# Tuning a nanobody against a SnoaL-like domain-containing protein

Our target was a bacterial SnoaL-like domain-containing protein: MRRKIIEQFVEAINQQNVPQLIEMMAEDFQFIDTYGKSENKEAMKSGWPGYFEWFPDYQIEIEEYLANESCAVLIGRASGSYLGQAEKQWALPAAWKVVAADQQIKIWQVFCDSKKQLDSMK

Our binder began as this nanobody, numbered sequentially like the target: QWQLVESGGGLVQAGGSLRLSCTASGFTFPSSQMGWYRQTAGNEREWVAWIASSGWAMYADSVKGRFTISRDNAKNTVYLQMNSLKPEDTAVYYCAAVERRGRRGRYNEYWGQGTPVTVSS

Every structure and every effect on binding here was computed, not measured.

## 1. W56A

We began in the binder's CDR2 with W56A, where tryptophan lay against the target's helical S46, G47, G50 and W54. Against the starting design, the mutant tied on predicted affinity and was set aside. Alanine only grazed those residues, but binder S54 gained hydrogen bonds to the target, which may have compensated.

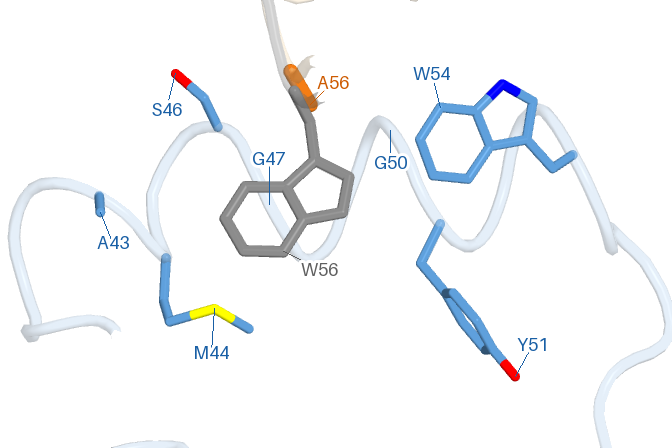
W56A, with the old side chain gray, the new one orange, and target residues including S46, G47, G50 and W54 blue. In every panel, a dashed line is a polar contact in that particular model; the text counts only contacts that most of the models share.

## 2. A57T

Next door, A57T replaced an alanine that just brushed target W54. With this swap introduced, predicted affinity rose, and the mutant became our working design. Threonine made no more contact than alanine had, so the contacts left the gain unexplained.

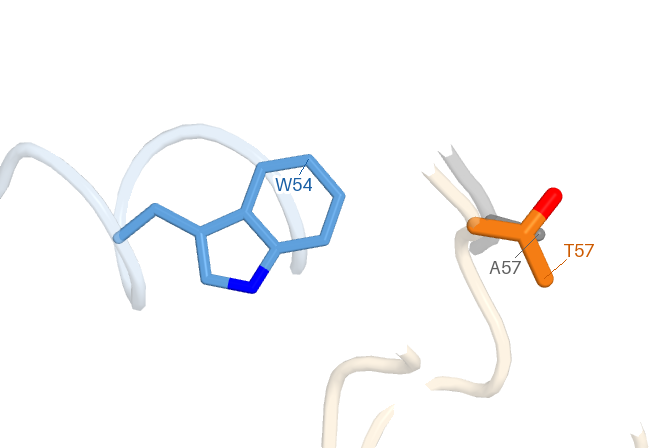
A57T beside target W54.

## 3. Y107N

In CDR3, Y107N replaced a tyrosine resting on target L83. This binder was predicted to hold the target more loosely, so tyrosine stayed. The mutant could not be placed reliably; perhaps small, polar asparagine was a poorer partner for leucine.

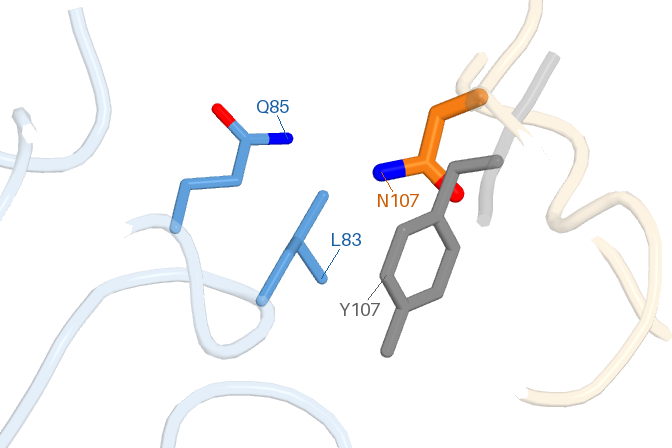
Y107N with target L83 and Q85.

## 4. A52K

Back in CDR2, A52K changed an alanine tucked against target G50 and W54. The prediction was a large setback, and we kept alanine. No trustworthy pose emerged, but a long, charged lysine probably could not fit so close to the helix.

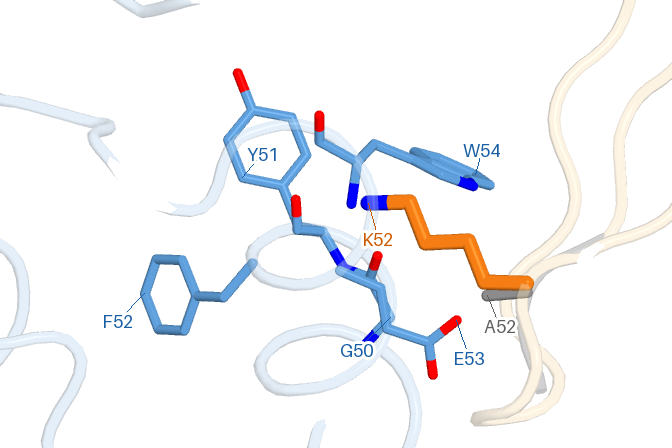
A52K laid onto the earlier design's pose, near target G50, E53 and W54.

## 5. W50Q

W50Q exchanged a CDR2 tryptophan that touched target W54, Y82 and M121 and hydrogen-bonded to Y82. Where this swap was made, modelled affinity climbed, and we carried it forward. Glutamine kept the bond and the contacts with W54 and M121, while binder W47 also reached M121. A slimmer side chain may have let the surfaces settle together.

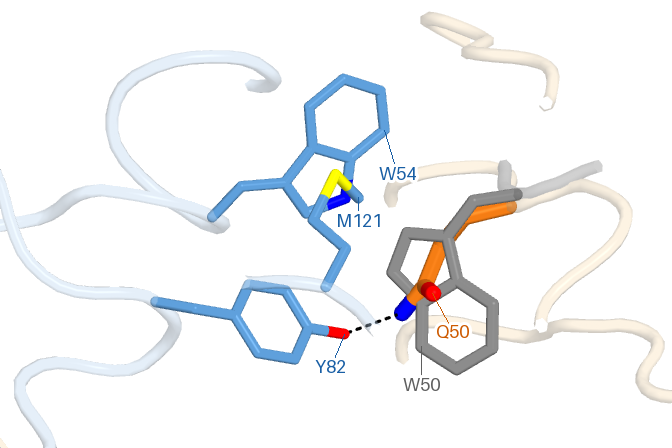
W50Q among target W54, Y82 and M121.

## 6. S54R+W56A

S54R+W56A changed two CDR2 residues. Serine hydrogen-bonded to the target backbone at S46 and G50, while tryptophan covered target E39, M44, S46, G47, G50 and W54. With both swaps, the binder was expected to bind less avidly, and we kept neither.

Arginine leaned on target P49 without serine's bonds, and alanine scarcely reached the helix. Since W56A alone had tied earlier, the lost bonds were a plausible cause, though arginine was never tested alone.

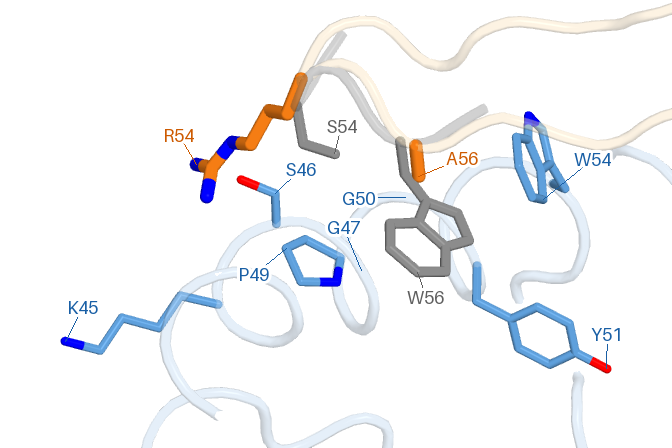
S54R+W56A with target S46, G47, P49, G50 and W54.

## 7. Q33I

In CDR1, Q33I replaced a glutamine that touched and hydrogen-bonded to target E53 and W54. Against the working design, the mutant won on predicted affinity and took its place. Isoleucine still contacted both residues, and binder Q50 took over hydrogen bonding to W54. Giving that ring a greasy neighbour while preserving a polar partner may have outweighed lost contacts with target G50 and L118.

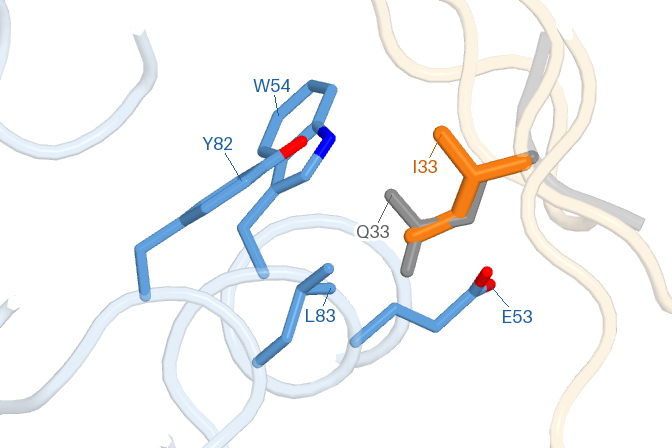
Q33I with target E53, W54, Y82 and L83.

## 8. S53N

S53N altered a CDR2 serine that bonded to target E53 through both backbone and side chain. With asparagine introduced, computed affinity fell sharply, so serine remained. Asparagine made both bonds and also pressed against E53, but binder A52 lost touch with target W54. The extra bulk may have nudged the loop out of position.

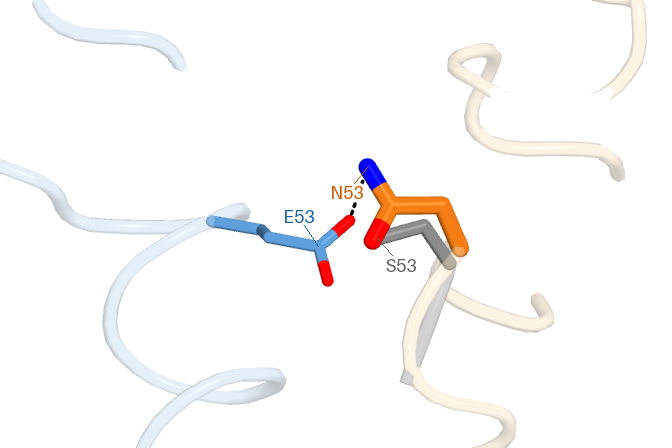
S53N beside target E53.

## 9. Q50W

Q50W restored the original CDR2 tryptophan, where glutamine now touched target W54 and hydrogen-bonded to both W54 and Y82. This binder was predicted to grip far more loosely, and we kept glutamine. Tryptophan lay against target W54 and M121 but made neither bond. That probably mattered more now that binder I33 could offer W54 no polar partner.

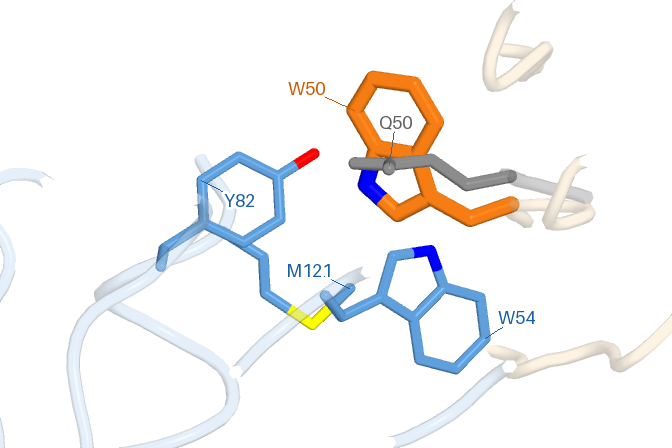
Q50W among target W54, Y82 and M121.

## 10. S54Q

S54Q replaced the CDR2 serine that bonded to target S46, G50 and E53. In sum, it was a predicted setback, and we left it behind. Like arginine, glutamine met target P49 and lost the bonds, suggesting that polarity was not enough without serine's short reach.

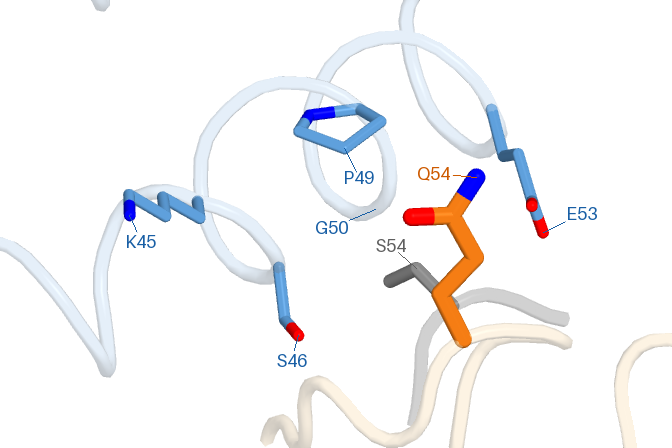
S54Q with target S46, P49, G50 and E53.

## 11. S31P

S31P changed a CDR1 serine with no lasting target contact. Where proline went in, predicted affinity slipped, so the working design stood. Proline made no steady contact either, although binder S32 gained a hydrogen bond to target E53. The contacts did not explain the loss; proline may have constrained the loop unfavorably.

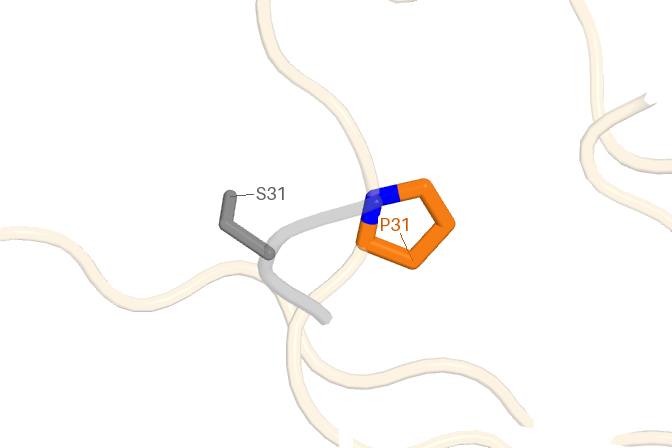
S31P, with the old binder laid onto the new pose and no target residue close enough to draw.

## 12. Q50F

Q50F put phenylalanine in place of the CDR2 glutamine bonded to target W54 and Y82. With this swap, the binder was expected to bind far less avidly, and glutamine stayed. The ring touched target W54 and M121 but could form neither bond. Binder Y37 and W47 gained bonds to the target backbone, apparently too little to replace glutamine's.

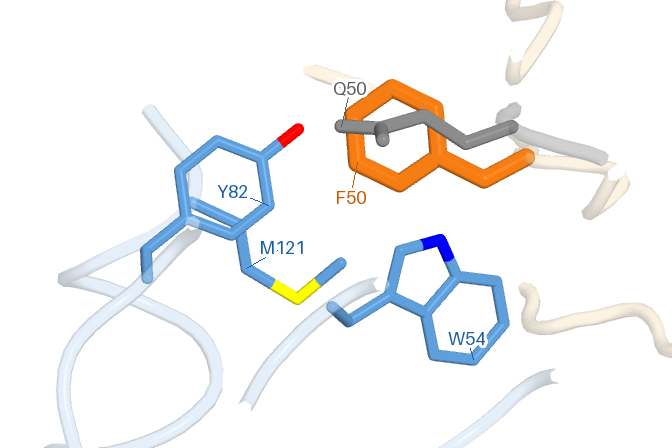
Q50F among target W54, Y82 and M121.

## 13. S54Y

S54Y returned us to the CDR2 serine bonded to target S46, G50 and E53. Against the working design, the mutant lost heavily on predicted affinity and was dropped. Tyrosine rested on target P49 and bonded to S46 through its own backbone. Like the other long replacements, it seemed unable to fit where serine's hydroxyl had met the helix.

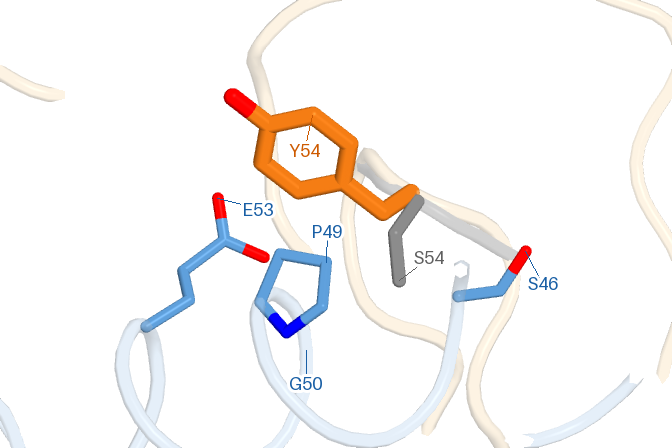
S54Y with target S46, P49, G50 and E53.

## 14. W56I

W56I exchanged the CDR2 tryptophan spread across target E39, A43, M44, S46, G47 and W54. With isoleucine introduced, modelled affinity fell steeply, so we retained tryptophan. Isoleucine gave up the first three contacts while reaching target G50 and Y51, and binder Q50 stopped packing against W54. Because alanine had been tolerated in the starting design, awkward branching may have mattered more than lost area.

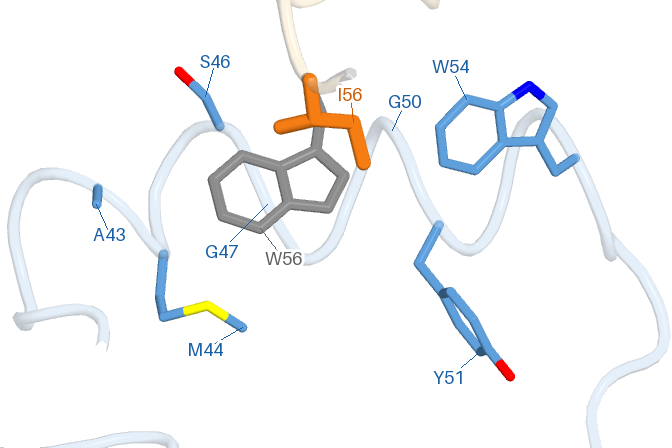
W56I with target A43, M44, G50, Y51 and W54.

## 15. V98K+G105T

In CDR3, V98K+G105T replaced a valine resting on target L83 and a glycine skimming target L83 and G84. Where both swaps were made, predicted affinity climbed, giving us a new working design. Lysine kept the L83 contact, and threonine settled against G84. The gain came despite lysine's like charge near target K88 and the loss of binder Q50's bond to W54. This mutant alone could not tell us which swap helped.

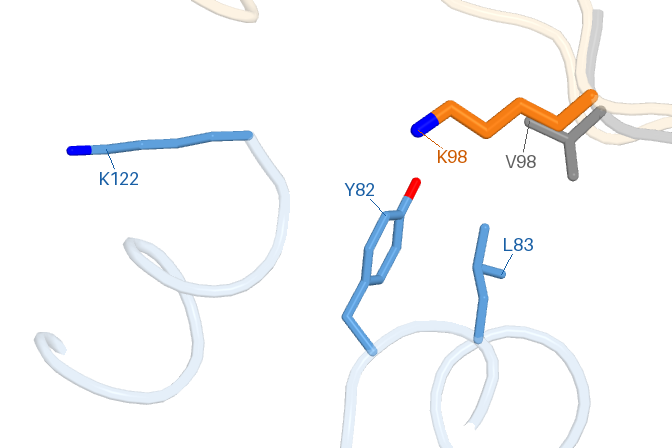
V98K with target Y82, L83 and K122.

## 16. T105G

T105G removed the CDR3 threonine touching target G84, leaving binder K98 in place. The prediction was a neutral change, so the working design kept threonine. Glycine only brushed target L83. The tie pointed to V98K as the source of the previous gain, though lysine's contacts did not reveal why.

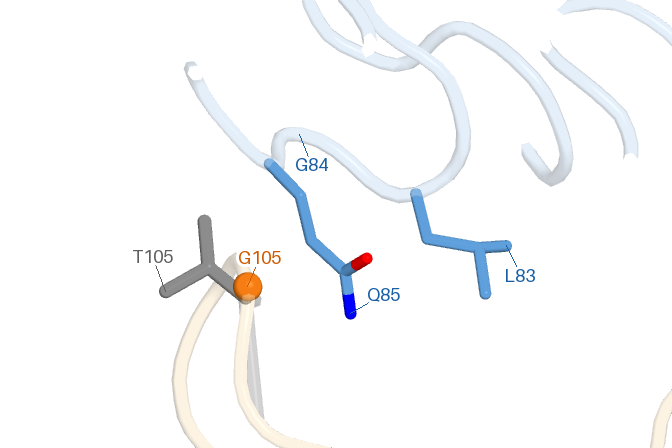
T105G with target L83, G84 and Q85.

## What this target wanted

The best design carried Q33I+W50Q+A57T+V98K+G105T and was predicted to bind far better than the start, with a confidently modelled interface.

Its sequence was: QWQLVESGGGLVQAGGSLRLSCTASGFTFPSSIMGWYRQTAGNEREWVAQIASSGWTMYADSVKGRFTISRDNAKNTVYLQMNSLKPEDTAVYYCAAKERRGRRTRYNEYWGQGTPVTVSS

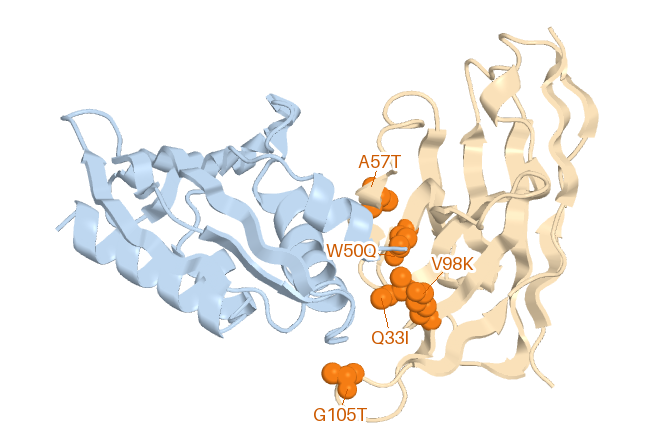
The final complex, with the target pale blue, the binder pale orange and the side chains that differ from the start as orange spheres.

The predictions favored a close fit between CDR2 and the target helix bearing S46, G50, E53 and W54. On the binder, that meant a small alanine at 52, short hydrogen-bonding serines at 53 and 54, and a broad tryptophan at 56, although alanine tied there early on. Around target W54, they preferred hydrophobic isoleucine at binder position 33 and polar glutamine at 50, which also bonded to target Y82.

In CDR3, they favored K98 and aromatic Y107 against target L83, while T105 appeared dispensable. In CDR2, T57 helped for no visible reason. Binder W47 and M58 met target M121, and binder D61 and K64 met target Y35, but none of those four was varied.

The choices the predictions discouraged were larger side chains at binder positions 52 to 54, aromatic rings at 50, isoleucine at 56, proline at 31 and asparagine at 107.